The binder covers a surface of a bacterial CoA-binding protein that is made mostly of loops, where charged side chains lie among aromatic rings and exposed backbone groups. The binder is a 112-residue nanobody (VHH).

Target sequence: MKMNPEAYGKIAVIGVSGDASKYGHRIFRELLNAGYPVNGVNPKGGFVLGRHIYKNLEDLEPRPDLVITVIPPEATEKIVEQCNKLGIKTIWMQPGSESPKAEKKALEYGIRAVTACFMVKEGLW

Starting binder sequence: EVQLVESGGGLVQAGGSLRLSCVASGIDVSKYEMAWYRQPPGNERDWVATIYRGTTYYADSVKGRFTVSRDNAKNTLYLQMNSLEPEDTATYYCWDDYSEIWGQGTLVTVSS

Predicted structure:
């Protein structure tokens, strides 16, 4: 069955590192391999799997339509604030990245917050 | 509307050189992440080289032999390919991160 990788628009994965054993790296790799239009974000920057890793979410152009967090819950709270500022309306919090405080803020801002594994939902795992 | 047009492919003997061009319209090649990919016959598309602002990156298989560059005045991305090997035979594609589109590709055939 062919997935429709463009169905979500442009995706930003927050928490992509060069360490291939890390969850964020694996997610980024699998999305790239499946043809999803995706960028990686990490405050440390870098270069992963042929792609530049952006230091800040606001550096992405065009603005992403979907943000996937693979970061600690307290950092997810900051990402929700950035999504509100940038007009991003959907955030997926991977297992280990979810925060009840972030979910509450997302609701207040009118941002759709999903607490689930995107990869399982898309049938990639 | 973004368009990317690759050219410069052809038949070359091993050890030879080619320069590929990717002429862009609808975007500024100096502003966005851009890349070259290649698809060997019967195989998946592989990453070759990336340029983002002043920084370039290369796949291990081409490092030291290939150079990515751009001419901002012509809005054109280049791939200089030296010391070509039969394993470099592929259709080469230009790609840009802003629009996520691919060019039509240009075929490079390296003979022994």
């Amino acid at each position: 069955m062919k997935m429709n990788p463009e169905a979500y628009g442009k995706i930003a994965v927050i928490g992509v590192s060069g360490d291939a054993s890390k969850y964020g790296h694996r997610i980024f790799r699998e999305l790239l391999n499946a043809g999803y239009p995706v960028n990686g974000v990490n405050p440390k920057g870098g270069f992963v799997l042929g792609r530049h890793i952006y230091k800040n979410l606001e550096d992405l152009e065009p603005r992403p339509d979907l943000v996937i967090t693979v970061i600690p819950p307290e950092a997810t709270e900051k990402i929700v604030e950035q999504c509100n500022k940038l007009g991003i309306k959907t955030i997926w919090m991977q297992p280990g990245s979810e925060s009840p405080k972030a979910e509450k803020k997302a609701l207040e801002y009118g941002i759709r917050a999903v607490t689930a594994c995107f990869m399982v939902k898309e049938g990639l795992w | 509307e973004v368009q990317l047009v690759e050219s410069g492919g052809g038949l070359v003997q091993a050890g030879g050189s080619l320069r590929l061009s990717c002429v862009a319209s609808g975007i500024d090649v100096s502003k966005y992440e851009m890349a070259w990919y290649r698809q060997p016959p019967g195989n998946e598309r592989d990453w070759v080289a990336t340029i983002y602002r002043g920084t370039t990156y290369y796949a291990d298989s081409v490092k030291g032999r290939f150079t990515v560059s751009r001419d901002n005045a012509k809005n054109t991305l280049y791939l200089q390919m030296n010391s070509l090997e039969p394993e470099d035979t592929a259709t080469y594609y230009c790609w840009d991160d802003y629009s996520e589109i691919w060019g039509q590709g240009t075929l490079v055939t390296v003979s022994s």

Residues are numbered sequentially along each chain, not by an antibody scheme. At the start, the binder's CDR2 and framework Trp47 cover the target from Phe47 to Tyr54. CDR1 reaches target Arg51, His52, Tyr54 and Glu61, while CDR3 extends from target Lys10 and Pro37 to Glu61 and Pro62.

All structures and changes in binding described here are computed, not measured. Each step makes one or more swaps in the parent, meaning the best design so far, and swaps are carried forward only where stated.

## Step 1: Y98R

Our model suggests that Y98R greatly hinders recognition of the target. In the parent, CDR3 Tyr98 lies against target Glu61 and Pro62. Arginine could in principle pair with the glutamate, but the variant cannot be placed reliably on the target. This parent may depend on the packing that the ring supplies.

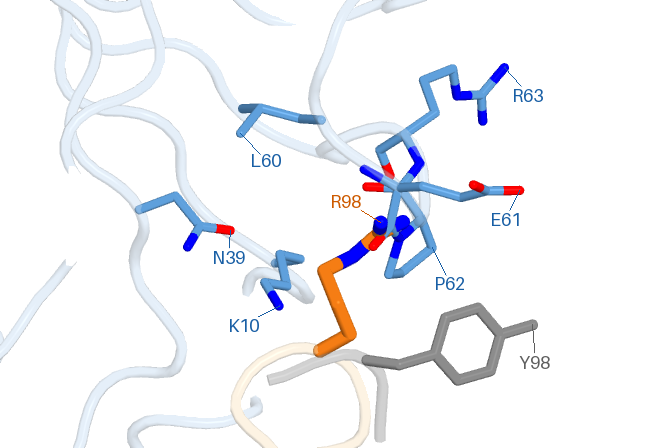
Y98R near target Glu61 and Pro62, with the old side chain gray, the new one orange and target residues blue. Throughout, dashed lines are the polar contacts of just the one model drawn; the discussion ignores those that don't recur across predictions.

## Step 2: T50V

The T50V variant is predicted to be a far worse binder than the parent. CDR2 Thr50 touches target Phe47 and hydrogen-bonds to the backbone of target Gly50. Valine has a similar shape but no hydroxyl. Losing that bond may be costly in this setting, although there is no dependable structure to confirm it.

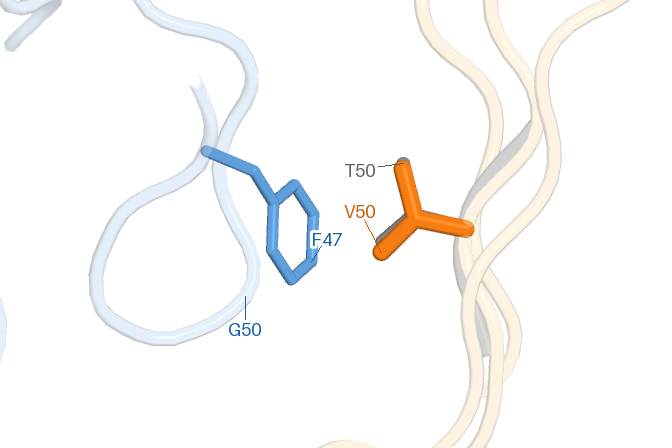
T50V beside target Phe47 and Gly50.

## Step 3: E33D and E100D

For the E33D/E100D variant, the computed affinity declines steeply. CDR1 Glu33 forms a salt bridge with target Arg51 and hydrogen-bonds to target Tyr54 and the His52 backbone. CDR3 Glu100 pairs with target Lys10. Aspartate keeps the charge but shortens the reach, which may matter at either position.

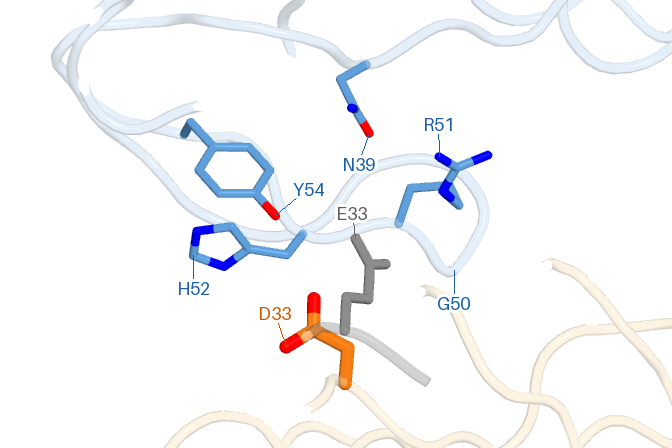
E33D with target Arg51, His52 and Tyr54.

## Step 4: T55G and D97N

Carrying T55G and D97N, the binder is severely impaired in predicted binding. CDR2 Thr55 has no lasting target contact, whereas CDR3 Asp97 forms salt bridges with target Lys10 and Arg51 and hydrogen bonds with Asn39 and Tyr54. Asparagine removes the charge and glycine may loosen CDR2, but their effects cannot be separated here.

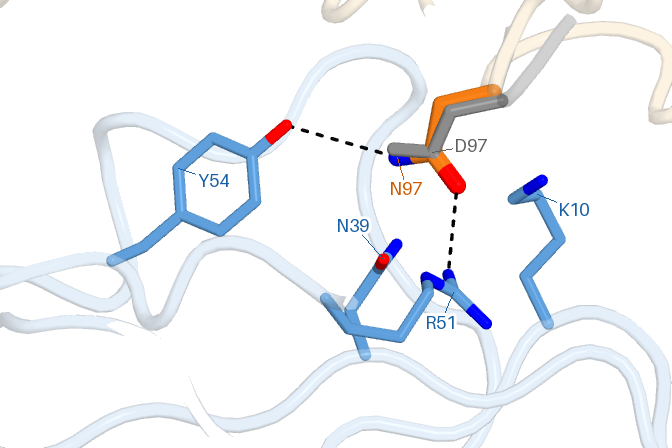
D97N among target Lys10, Asn39, Arg51 and Tyr54.

## Step 5: Y32S

In modelled binding, the Y32S variant is strongly impaired. CDR1 Tyr32 rests against target Glu61, and serine is probably too small to do the same. The ring may also support neighbouring residues in this parent, but the variant yields no convincing complex in which to check.

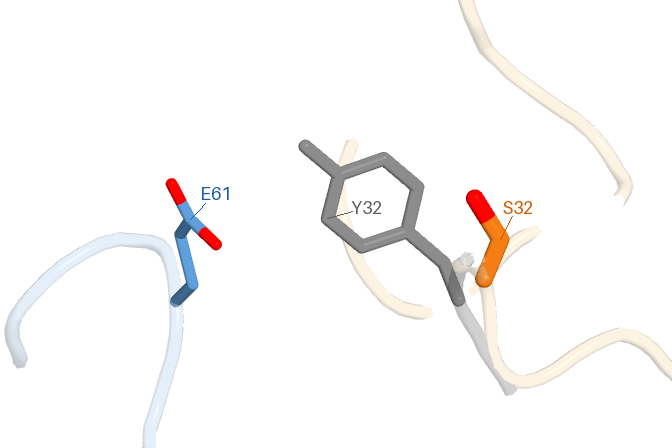
Y32S next to target Glu61.

## Step 6: T50H

Following T50H, the complex is expected to be much less stable. The binder's compact Thr50 fits against target Phe47 and Gly50. A histidine ring plausibly crowds this spot, although its position remains unresolved.

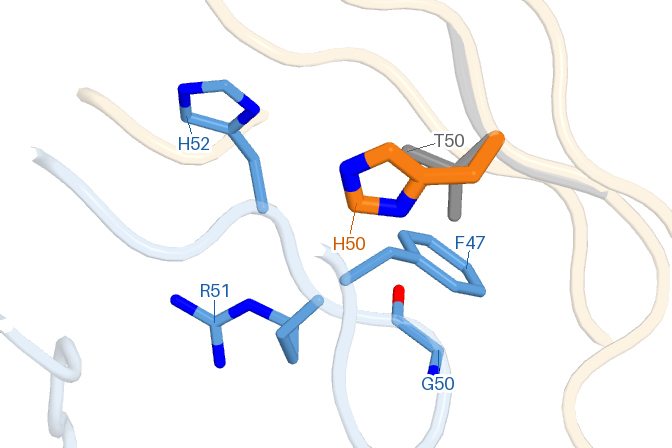
T50H with target Phe47, Gly50, Arg51 and His52.

## Step 7: E100Q

Our model suggests that E100Q enhances recognition of the target. CDR3 Glu100 pairs with target Lys10 and leans on Pro37. Glutamine gives up the salt bridge, stays against Pro37 and adds a hydrogen bond to the backbone of target Val38. Its amide can donate a hydrogen bond, which the carboxylate cannot, and may suit this edge of the site better.

Elsewhere, binder Glu33 loses its salt bridge to target Arg51 and its bond to Tyr54, and the backbone of binder Asp97 releases target Lys10. The contacts alone therefore do not fully explain the gain. This variant becomes the parent.

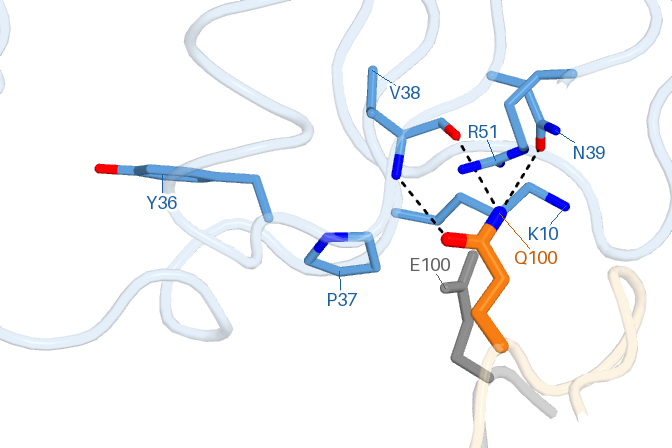
E100Q near target Lys10, Pro37 and Val38.

## Step 8: Y52L, W95Q and D97E

The Y52L/W95Q/D97E variant is predicted to bind far more weakly than the parent. CDR2 Tyr52 lies on target His52, and CDR3 Trp95 on target Arg51. Both flat rings are removed, while the longer acid at binder position 97 may fit poorly among target Asn39, Arg51 and Tyr54. Any of these could contribute.

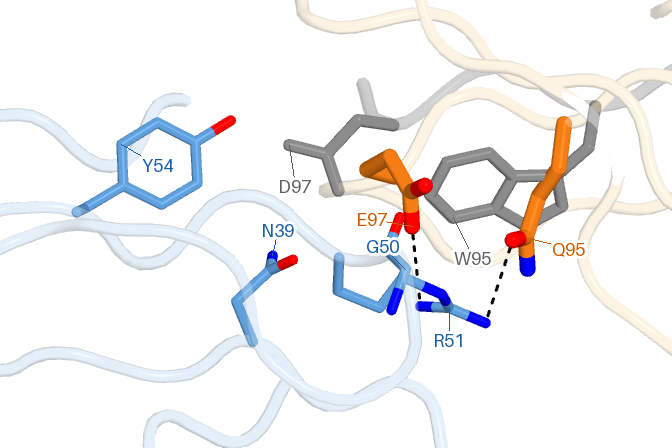
D97E and W95Q with target Asn39, Arg51 and Tyr54.

## Step 9: D97G and Y98D

For the D97G/Y98D variant, the modelled affinity falls sharply. Glycine deletes the CDR3 side chain that links target Asn39, Arg51 and Tyr54. Next to it, aspartate replaces a ring with a negative charge near target Glu61. Both lost bonds and repulsion are plausible causes.

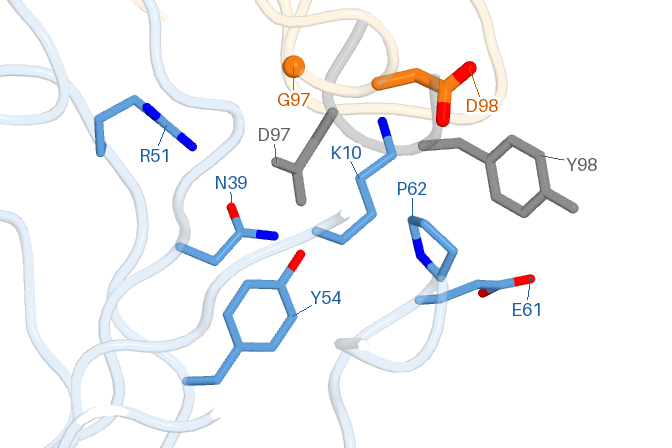
Y98D and D97G with target Asn39, Arg51, Tyr54, Glu61 and Pro62.

## Step 10: E33S, Y57F and Y98F

Carrying E33S, Y57F and Y98F, the binder is expected to be greatly weakened. Binder Glu33 touches target Arg51 and bonds to the His52 backbone, probably beyond the reach of serine. The other swaps keep the rings that meet target Phe47 (CDR2 Tyr57) and Glu61 and Pro62 (CDR3 Tyr98). They look milder but cannot be ruled out.

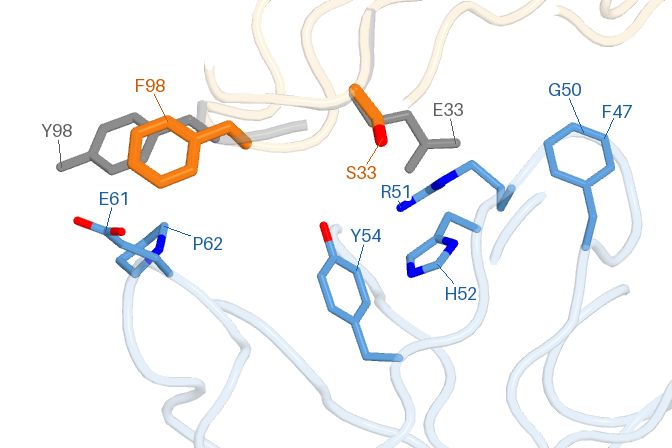
E33S and Y98F with target Arg51, His52, Glu61 and Pro62.

## Step 11: Y52D, Y57N and Y98S

The Y52D/Y57N/Y98S variant is heavily impaired in computed binding. In the parent, these tyrosines cover target His52, Phe47 and the Glu61–Pro62 pair, respectively. With small polar replacements no reliable arrangement emerges, presumably because packing is lost across both CDR2 and CDR3.

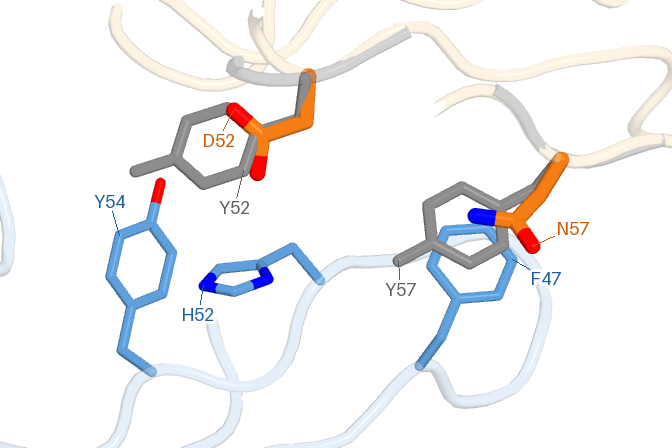
Y52D and Y57N near target Phe47, His52 and Tyr54.

## Step 12: K31Y, Y32P and Y52N

Following K31Y, Y32P and Y52N, the modelled complex is far less stable. In CDR1, Lys31 pairs with target Glu61 and Tyr32 rests against it, but neither replacement keeps a steady contact. Binder Asn52 only grazes target His52, on which the tyrosine lies.

The binder also shifts. Its framework Tyr37 now hydrogen-bonds to target Arg51 and the Leu49 backbone, and its Trp47 meets Leu49. These additions apparently do not make up for the losses.

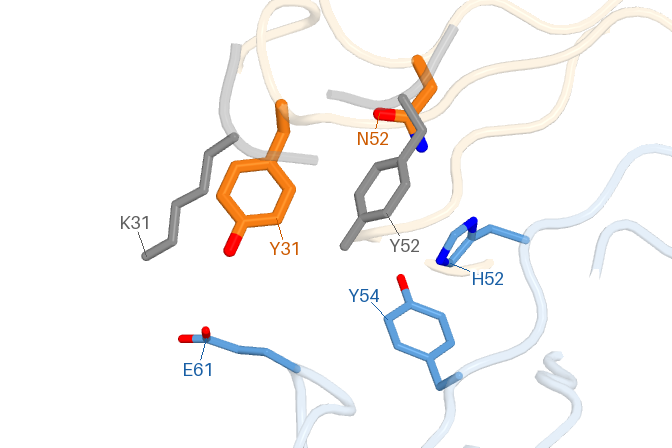
Y52N and K31Y with target His52, Tyr54 and Glu61.

## Step 13: K31R, Y57M and W95Q

Our model suggests that K31R, Y57M and W95Q together severely hinder recognition. Arginine preserves the positive charge facing target Glu61. The likelier cost is the removal of the binder's rings from target Phe47 and Arg51, although no swap is tested alone.

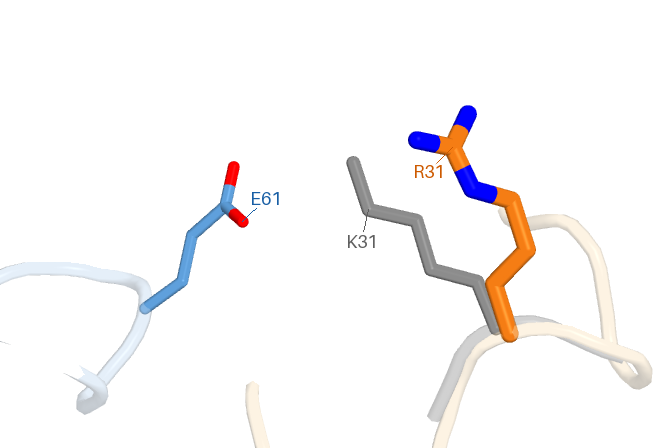
K31R beside target Glu61.

## Step 14: T50V and D97N

The T50V/D97N variant is predicted to be a better binder than the parent. Binder Val50 stays against target Phe47 but loses the bond to Gly50. Binder Asn97 keeps the hydrogen bonds to target Asn39 and Tyr54, and holds Arg51 by a hydrogen bond in place of a salt bridge. Binder Glu33 regains its bond to target Tyr54 and binder Tyr57 gains one to target His52, while binder Gln100 lets go of target Val38.

Both swaps appear in much poorer variants in steps 2 and 4. Here they accompany each other and Gln100, and Thr55 is intact, so their value seems to depend on context. Both are carried forward.

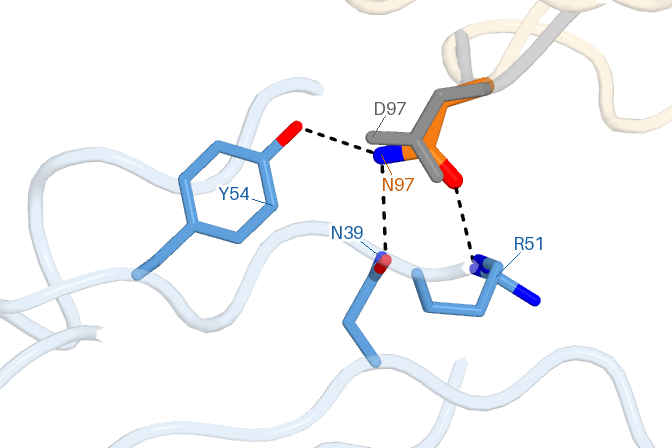
D97N with target Asn39, Arg51 and Tyr54.

## Step 15: K31V, Y32G and Y98R

For the K31V/Y32G/Y98R variant, the predicted affinity improves. In the parent, Lys31 only brushes target Glu61, while Tyr32 still lies against it. Val31 and Gly32 make no persistent target contact. Binder Arg98 retains the tyrosine's backbone hydrogen bond to target Lys10 and its packing against Glu61, but not against Pro62.

Arginine may complement the nearby acid, yet no salt bridge appears, and the contacts do not explain the gain. The contrast with steps 1 and 5 suggests that the need for these tyrosines depends on the surrounding sequence. All three swaps enter the parent.

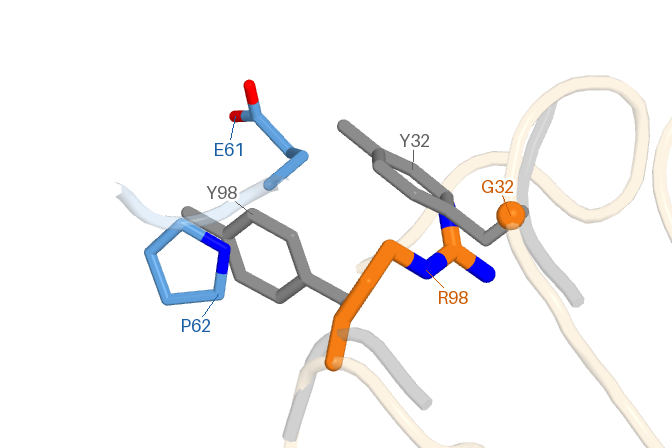
Y98R and Y32G near target Glu61 and Pro62.

## Step 16: Y52F, N97L and R98G

Carrying Y52F, N97L and R98G, the binder falls far behind the parent in modelled binding. Phenylalanine keeps the ring that meets target His52 and Tyr54. Leucine, however, cannot reproduce the bonds from binder Asn97 to target Asn39, Arg51 and Tyr54. Glycine removes the side chain lying on target Glu61 and may slacken CDR3.

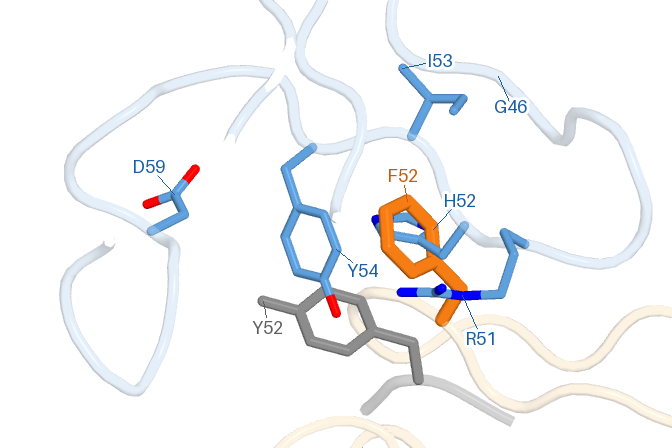
Y52F with target His52, Tyr54 and Asp59.

## Step 17: E33L, Y52T and Y57F

In predicted binding, the E33L/Y52T/Y57F variant is greatly impaired. Binder Glu33 pairs with target Arg51 and bonds to Tyr54 and the His52 backbone, none of which leucine can do. Threonine offers target His52 and Tyr54 less surface, and phenylalanine lacks the hydroxyl with which binder Tyr57 can bond to His52. The losses may add up.

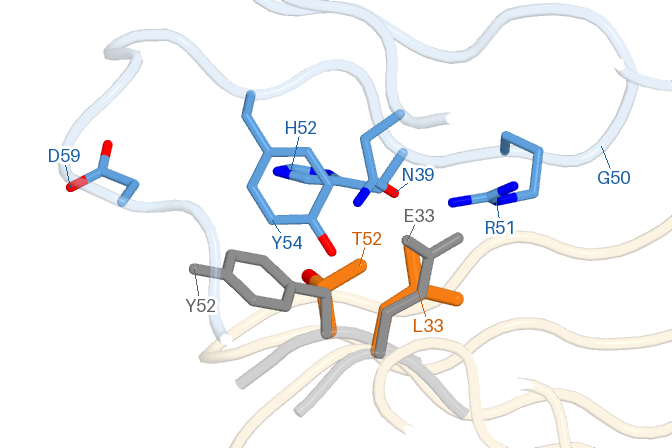
E33L and Y52T near target Arg51, His52 and Tyr54.

## Step 18: V50N, Y52E and N97D

Following V50N, Y52E and N97D, the complex is computed to be much less stable. Polar groups replace the CDR2 side chains that lie on target Phe47, His52 and Tyr54. That may matter more than restoring Asp97, which earlier parents accommodate beside target Arg51, but the effects are not separated.

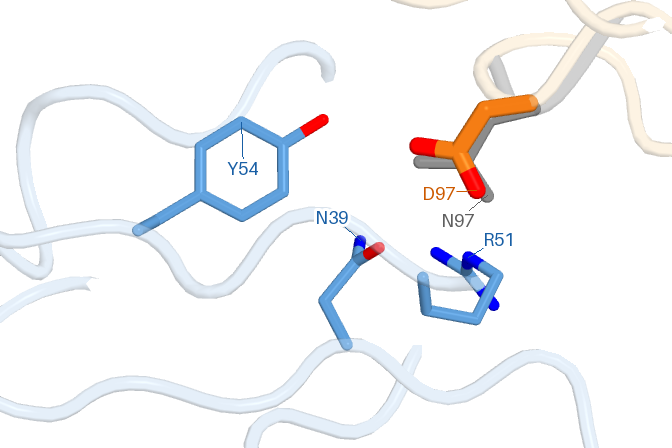
N97D among target Asn39, Arg51 and Tyr54.

## Step 19: V50M and N97S

Our model suggests that V50M with N97S strongly hinders recognition. Methionine may be too long for the place valine fills against target Phe47, and serine too short to link target Asn39, Arg51 and Tyr54. No trustworthy structure is available to distinguish these explanations.

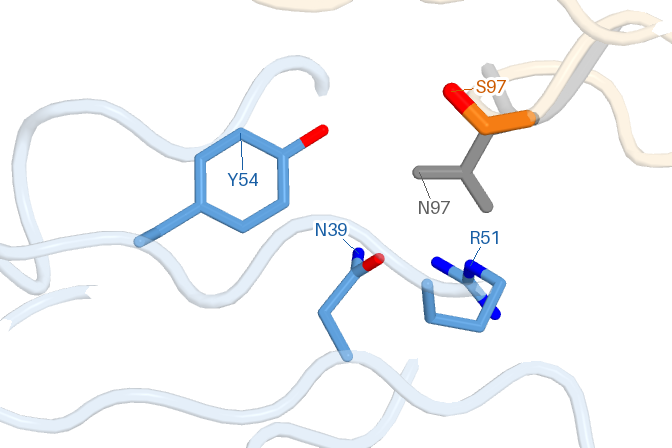
N97S with target Asn39, Arg51 and Tyr54.

## The resulting design

The best design overall comes from step 15 and carries K31V, Y32G, T50V, D97N, Y98R and E100Q. It is predicted to bind far better than the starting nanobody, and its interface is modelled with confidence.

Final binder sequence: EVQLVESGGGLVQAGGSLRLSCVASGIDVSVGEMAWYRQPPGNERDWVAVIYRGTTYYADSVKGRFTVSRDNAKNTLYLQMNSLEPEDTATYYCWDNRSQIWGQGTLVTVSS

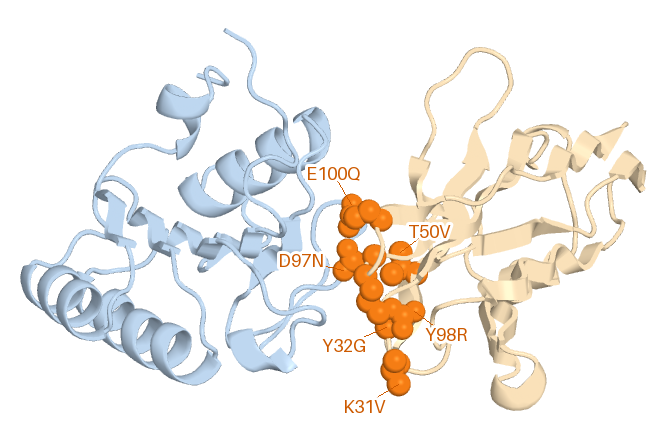
The whole final complex, with the target pale blue, the binder pale orange and side chains that differ from the start as orange spheres.

## What the target asks of a binder

The predictions favor a polar centre directed at target Arg51 and Tyr54. Binder Glu33 supplies charge and reach, while Asn97 supplies hydrogen bonds that also take in target Asn39. Aromatic binder residues surround this centre: Trp47 and Tyr57 on target Phe47, Tyr52 on target His52 and Tyr54, and Trp95 on target Arg51. Their individual importance is inferred, since Trp47 is never swapped and the others change only in combinations.

Binder position 50 favors a compact, branched side chain, and position 100 favors glutamine over glutamate, the only gain traced to a single swap. Val50, Asn97 and Arg98 are favored only in combination with other changes, and in that setting positions 31 and 32 need not touch the target. The predictions disfavor variants that shorten Glu33, put bulk at position 50, place tiny or nonpolar residues at 97, or strip the rings from 52, 57 and 95.